The binder covers a patch of its target made of two loops, rich in valine, proline and glycine, and the face of a neighboring helix, with strand phenylalanines close by. The target is a DUF1857-domain-containing protein from leotiomyceta, and the binder is a helical minibinder of 74 residues. All structures and binding effects described here are computed predictions, not laboratory measurements.

Target sequence: MVTLHLAYTAPINPLSTTPVLTHAQVWAGLQRKIRFAQEFVPVIASCSVLSEEDGVVTRDVVFKPGVGPKEKAREVVRGFGTSWVDFEQEDGSVVKNVISDGADGALYMTYAFEFRFPDLREGSAEAEAQREKLKGTSKMAVEKSIETIRQMVLDGRIKE

Starting binder: QEMSSSEMYDRFEDMLDRYEKALKKAKNGGDEDKREARKIFKEMRAEFPNFFVFFGFPPPRGANSDAFFDDYLQ

Here is the predicted structure of the unmutated complex.
Amino acid sequence: MVTLHLAYTAPINPLSTTPVLTHAQVWAGLQRKIRFAQEFVPVIASCSVLSEEDGVVTRDVVFKPGVGPKEKAREVVRGFGTSWVDFEQEDGSVVKNVISDGADGALYMTYAFEFRFPDLREGSAEAEAQREKLKGTSKMAVEKSIETIRQMVLDGRIKE
Amino acid sequence: QEMSSSEMYDRFEDMLDRYEKALKKAKNGGDEDKREARKIFKEMRAEFPNFFVFFGFPPPRGANSDAFFDDYLQ
Repeated sequence: MVTLHLAYTAPINPLSTTPVLTHAQVWAGLQRKIRFAQEFVPVIASCSVLSEEDGVVTRDVVFKPGVGPKEKAREVVRGFGTSWVDFEQEDGSVVKNVISDGADGALYMTYAFEFRFPDLREGSAEAEAQREKLKGTSKMAVEKSIETIRQMVLDGRIKE
Repeated sequence: QEMSSSEMYDRFEDMLDRYEKALKKAKNGGDEDKREARKIFKEMRAEFPNFFVFFGFPPPRGANSDAFFDDYLQ
């Protein structure tokens, strides 16, 4: 058993991008991702909110047949103000999505991952190779999520 | 000279679309259809070994093996 931790940060508004996203728009994008995960995650077919109370959403995500890790997964998703969201898996894995100010006065998005790999041994070459593969995935997840939110603002799916 | 995240994502979506179409054909087809779906699945796993972890989903046990694919097609 090994648990891997990593994070990736990308600018929300890289130079010359339009429209320039506000904090409220990015937060609305994360709220949409919680309820309509299939719009952000290509292996998800659908998403059902089972309950929503006090900033905590319990959801079932249904994976595309033969594509996802199983037929469906249940997540508990916790919002913390408009600053970050924690996606908690049944196995104790967590993905944190953070909207942050940077020292340069711009907005940044950070995804922080805590993933459990029961079949990997700590310190092994296999565990290190897995960590390297996760770096590419984390970069893609953050940057594509920002791009998806920008498109949703452009086409009116996000009205903030 | 690396692919951008957008280009990688588009490539993943293209491979996923090919896989889904091949998978539908394999569910109702013969051995050649199943071999084609398996080939695409292996290509996708080789290029994107962690595609199950998008948005916090760890890969299933045996995600790097044919057993996952064979179980679905049975």

Each mutant makes one swap in the current lead, the best binder so far, and is compared with it by a computed score.

What happens when binder Gln1, which has no lasting contact with the target, is changed to Asn? By the score, the mutant is level with the starting design, which remains the current lead. Asn1 finds no partner either, so shortening this amide side chain probably matters little to the interface.

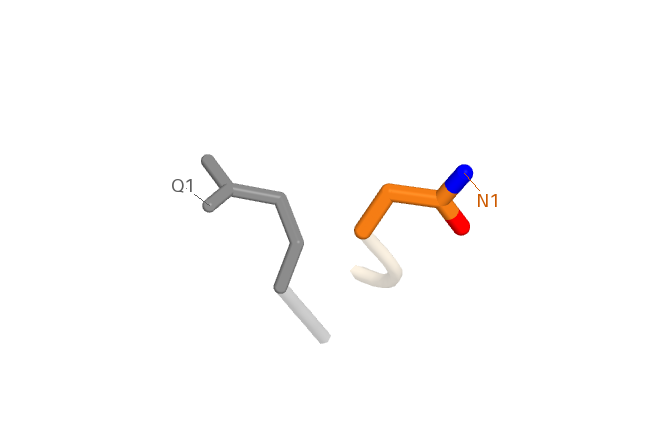
Gln1 to Asn, with the old side chain gray and the new one orange; target residues, blue in close-ups, are too distant to appear. In every panel, a dashed line is a polar contact in that particular model; only those that persist from model to model count as bonds in the text.

Binder Phe68, in helix 4, rests against target Gly66, so what does Phe68 to Leu do? The score hardly moves, and Phe stays. Leu68 lies against target Lys70 and Glu71 instead, while contacts elsewhere are both made and broken, perhaps cancelling out.

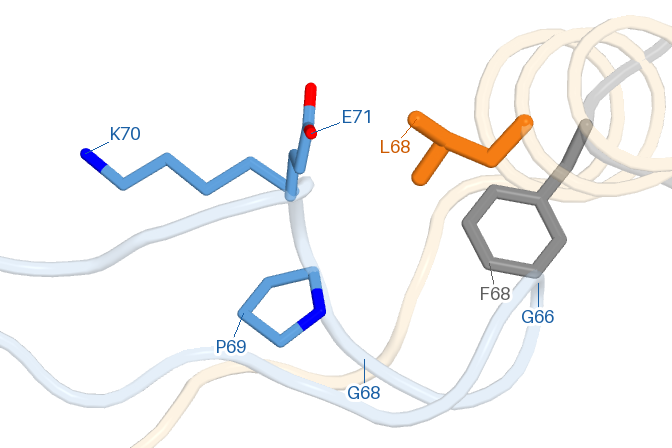
Phe68 to Leu, with the old binder overlaid on the new pose, near target Gly66, Lys70 and Glu71.

How about Pro49 to Gln, where binder helix 3 meets target Lys133? This mutant is neither superior nor inferior by the score and is set aside. Gln49 holds no consistent contact, which suggests that the proline's touch on the lysine contributes little.

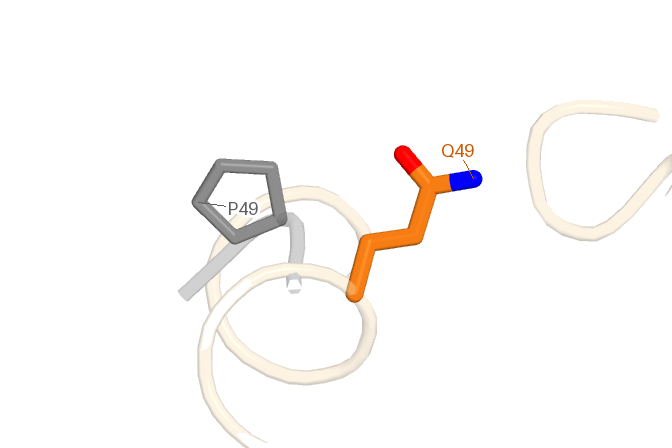
Pro49 to Gln, with the old binder overlaid on the new pose.

In binder helix 1, Tyr19 hydrogen bonds to the backbone of target Gly66 and leans on Val67. What comes of Tyr19 to Ser? The result is inferior by the score, so Tyr is retained. The mutant cannot be placed reliably on the target, leaving its contacts unknown. Serine keeps a hydroxyl, but presumably cannot reach the loop without the ring.

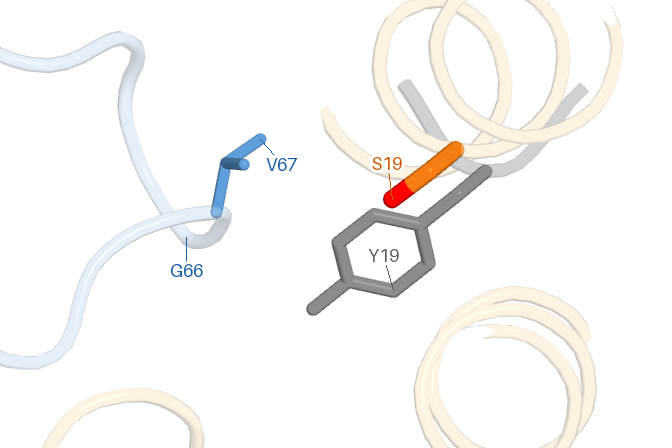
Tyr19 to Ser beside target Gly66 and Val67.

Pro58, in the binder loop after helix 3, only grazes target Pro69, Gln89, Asp91 and Arg116. How does Pro58 to Glu fare? It is far superior by the score and becomes the current lead. Glu58 hydrogen bonds to target Gln130, and the binder shifts position. Binder Tyr9, Tyr19 and Phe51 gain packing against target Ala141, Gly66 and Thr137, respectively. Meanwhile Tyr9 gives up a hydrogen bond to the backbone of target Phe40, and binder Glu20 loses its salt bridge to target Lys64. Replacing a rigid proline with a long, charged side chain may let the whole interface settle differently.

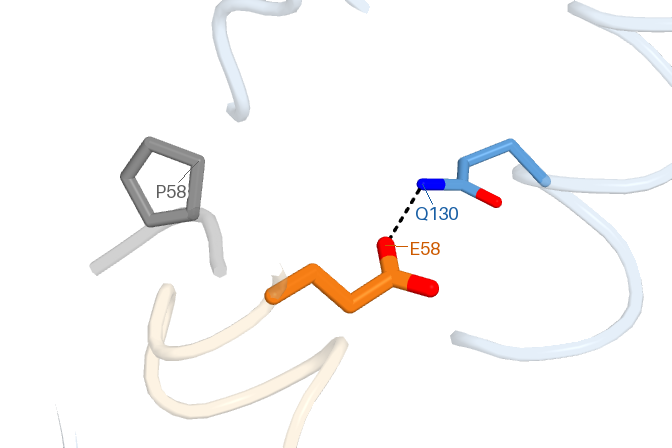
Pro58 to Glu, with the old binder overlaid on the new pose, beside target Gln130.

With Glu58 in place, binder Phe68 lies along target Gly66, Val67, Gly68 and Pro69. What does Phe68 to Leu do in this setting? The mutant is superior by the score, and the current lead now carries both swaps. Leu68 itself has no stable target contact, but binder Arg45 gains a hydrogen bond to the backbone of target Val67, while binder Phe54 and Phe57 reach target Ser138 and Pro69, respectively. The smaller side chain may make room for others around the loop. Since the same swap is neutral in the starting design, its value appears to depend on the pose.

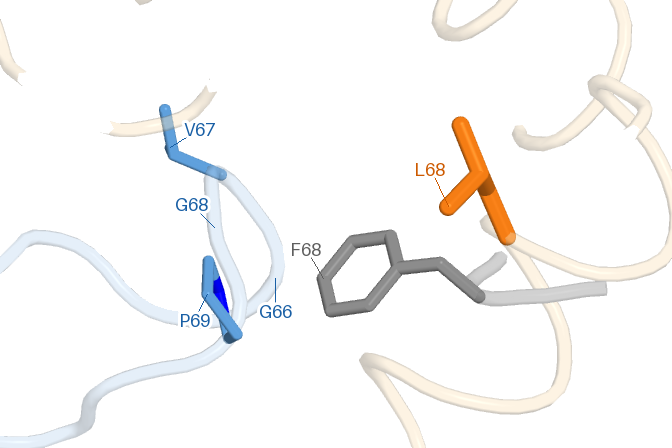
Phe68 to Leu beside target Gly66, Val67, Gly68 and Pro69.

Given that hydrogen bond from binder helix 2 to the backbone of target Val67, what follows from Arg45 to Tyr? Mutant and current lead are about equal by the score, so Arg remains. Tyr45 bonds to the same backbone, suggesting that either long hydrogen bond donor can serve, with or without a charge.

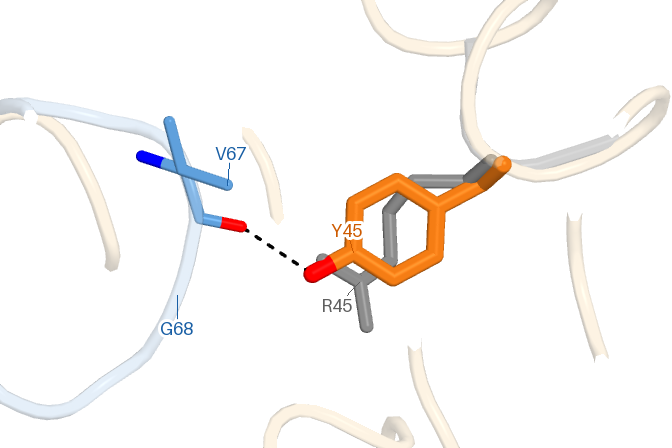
Arg45 to Tyr beside target Val67 and Gly68.

Binder Phe52, in helix 3, also presses against target Val67. Where does Phe52 to Leu leave the design? It comes out inferior by the score and is dropped. Leu52 only brushes Val67, and binder Tyr72 parts from target Pro69. Leucine is hydrophobic too, but it probably lacks the reach to cover this valine.

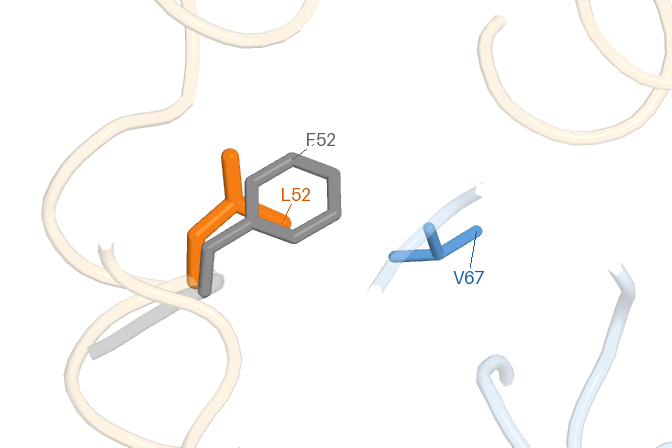
Phe52 to Leu beside target Val67.

What about Phe55 to Tyr, at a binder helix 3 position that sits against target Val41, Pro42 and Val43? By the score this mutant is inferior, and Phe is kept. Tyr55 touches the same residues, though binder Phe52 loses its contact with target Val67. A likely cost is the added hydroxyl, which these nonpolar side chains cannot hydrogen bond to.

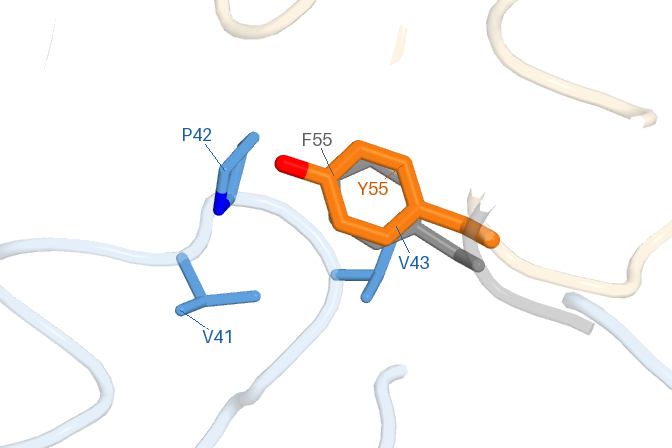
Phe55 to Tyr beside target Val41, Pro42 and Val43.

The binder's loop residue Phe57 nestles among target Val43, Phe63, Val67, Gly68 and Pro69. What is the effect of Phe57 to Thr? The swap gives an inferior design by the score and is not carried forward. Thr57 makes no lasting contact, binder Leu16 and Tyr72 leave target Val67, and binder Glu58 loses its bond to target Gln130. A small, polar side chain seems unable to fill this hydrophobic site.

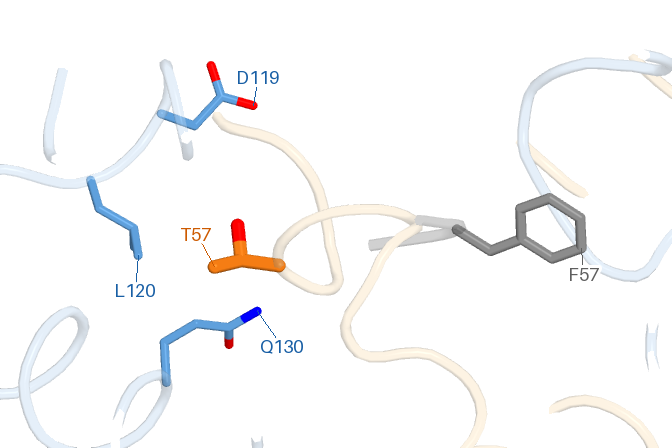
Phe57 to Thr, with the old binder overlaid on the new pose, and target Asp119, Leu120 and Gln130.

Early in binder helix 1, Ser5 touches target Met140 and hydrogen bonds to Glu143. How does Ser5 to Ala compare? It is roughly tied by the score, leaving the current lead in place. Ala5 sits against target Met140 and Lys144. The hydrogen bond may be worth little, or alanine's packing and preference for helices may offset its loss.

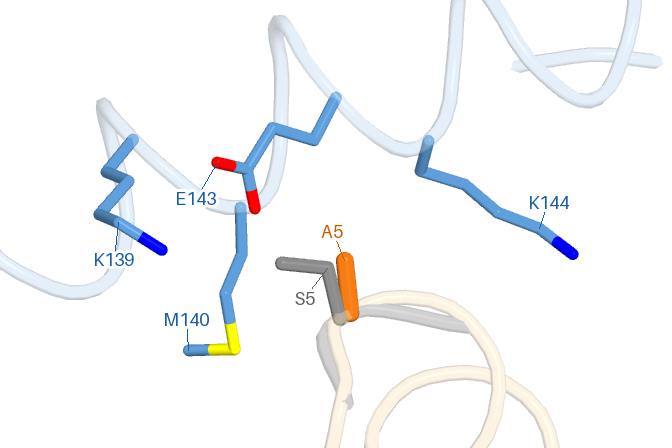
Ser5 to Ala beside target Lys139, Met140, Glu143 and Lys144.

Further along that helix, binder Leu16 spans both target loops, touching Pro42, Val43 and Val67. What does Leu16 to Phe bring? The mutant is far inferior by the score, so Leu stays. Phe16 contacts target Lys64 and Val67 but no longer Pro42 or Val43, and binder Phe57 and Tyr72 both lose target Pro69. The ring is plausibly too bulky for the leucine's space and turns aside, breaking the bridge between the loops.

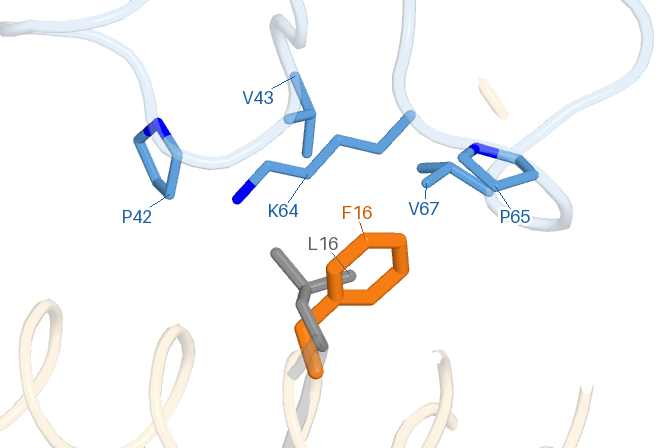
Leu16 to Phe beside target Pro42, Val43, Lys64 and Val67.

Binder Tyr9, also in helix 1, lies against target Pro42, Met140, Ala141 and Lys144. What is the verdict on Tyr9 to Lys? By the score it is far inferior, and it is discarded. No dependable arrangement of the complex emerges, so new contacts cannot be read. Lysine probably fails to replace the broad ring, and its charge may be repelled by target Lys144.

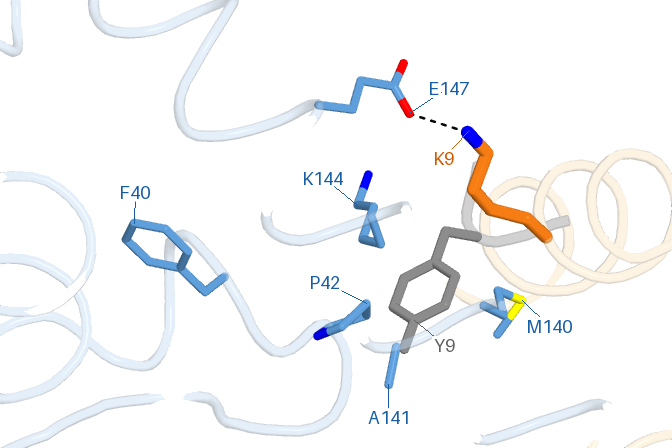
Tyr9 to Lys beside target Pro42, Met140, Ala141 and Lys144.

In the binder loop, Glu58 hydrogen bonds to target Gln130, so how does Glu58 to Asn turn out? It proves far inferior by the score, and Glu is retained. Asn58 merely skims target Phe115 and Arg116, and the binder moves. The salt bridge from binder Glu20 to target Lys64 returns, while binder Tyr19 and Arg45 lose their bonds to the target backbone. Asparagine, like the original proline, may lack the length or charge to support the current lead's pose, so removing proline alone seems insufficient.

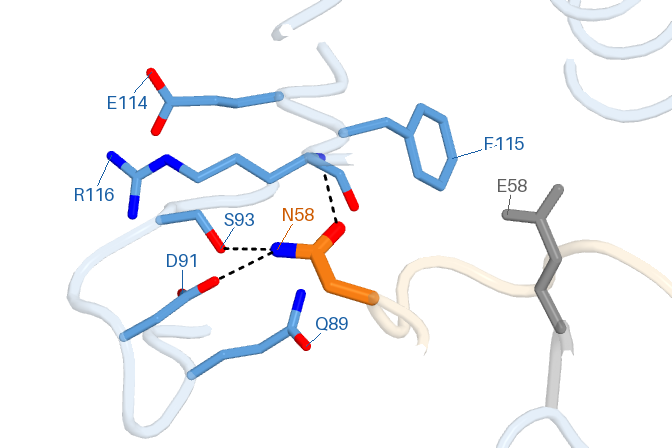
Glu58 to Asn, with the old binder overlaid on the new pose, near target Gln89, Asp91, Phe115 and Arg116.

Binder Tyr19 now rests on target Gly66 and Val67 while bonding to the Gly66 backbone. What happens with Tyr19 to Leu? The design is far inferior by the score, and the current lead stands. Leu19 touches only Gly66, binder Arg45 loses its backbone bond, and binder Tyr72 leaves target Val67 and Gly68. With the serine mutant, this suggests that neither a hydroxyl nor hydrophobic bulk is enough alone, whereas tyrosine supplies both.

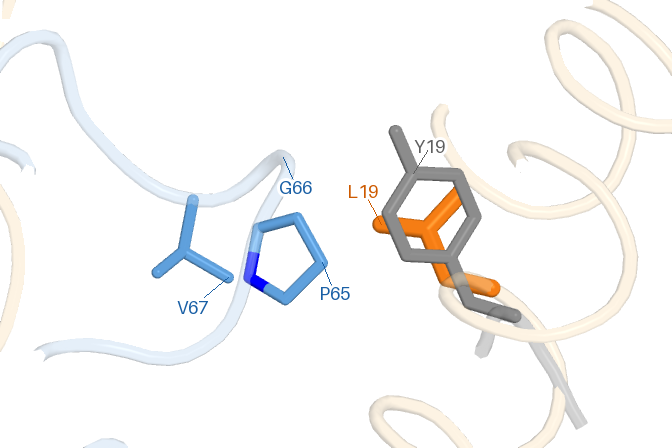
Tyr19 to Leu beside target Pro65, Gly66 and Val67.

And Phe57 to Leu, where the binder loop meets target Val43, Phe63, Val67, Gly68 and Pro69? The two designs are comparable by the score, so Phe stays. Leu57 keeps those partners except Val67 and adds target Lys70, apparently filling the site as threonine cannot. Binder Glu58 loses its bond to target Gln130 here without evident cost, so that bond alone is unlikely to explain the glutamate's benefit.

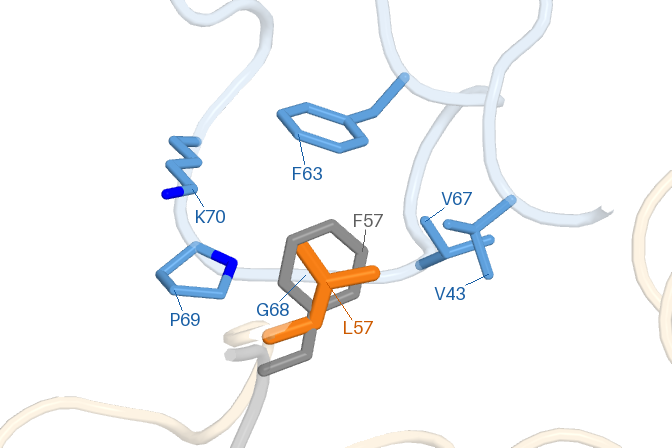
Phe57 to Leu beside target Val43, Phe63, Val67, Gly68, Pro69 and Lys70.

The best design overall carries Pro58 to Glu and Phe68 to Leu. It is far superior to the start by the score, and its interface is predicted with confidence.

Final binder: QEMSSSEMYDRFEDMLDRYEKALKKAKNGGDEDKREARKIFKEMRAEFPNFFVFFGFEPPRGANSDALFDDYLQ

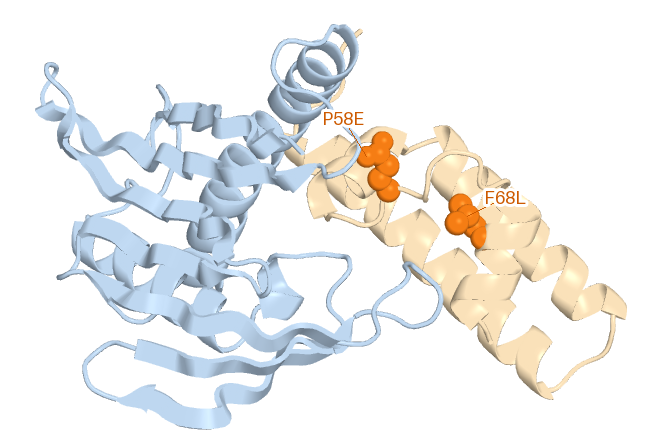
The final complex, with the target pale blue, the binder pale orange, and binder Glu58 and Leu68 as orange spheres.

For this target, the predictions favor closely fitted hydrophobic side chains over the two loops containing Pro42 and Val67. On the binder, that means Leu16 bridging them, Phe52 against target Val67, Phe55 against target Val41 through Val43, and Phe or Leu at position 57. Binder Tyr9 links target Pro42 to the target helix, which binder Phe51 and Phe54 also cover, although those two are untested.

The favored polar features are binder Tyr19, whose ring carries a hydroxyl to the backbone of target Gly66, and Glu58 near target Gln130. Once that glutamate is present, Leu is preferred to Phe at binder position 68. Binder positions 1, 5, 45 and 49 each tolerate the one alternative tried.

Predicted binding suffers when the binder has lysine at 9, a bulky ring at 16, serine or leucine at 19, a shorter hydrophobe at 52, an added hydroxyl at 55, a small polar residue at 57, or proline or asparagine at 58, so those are the choices to avoid.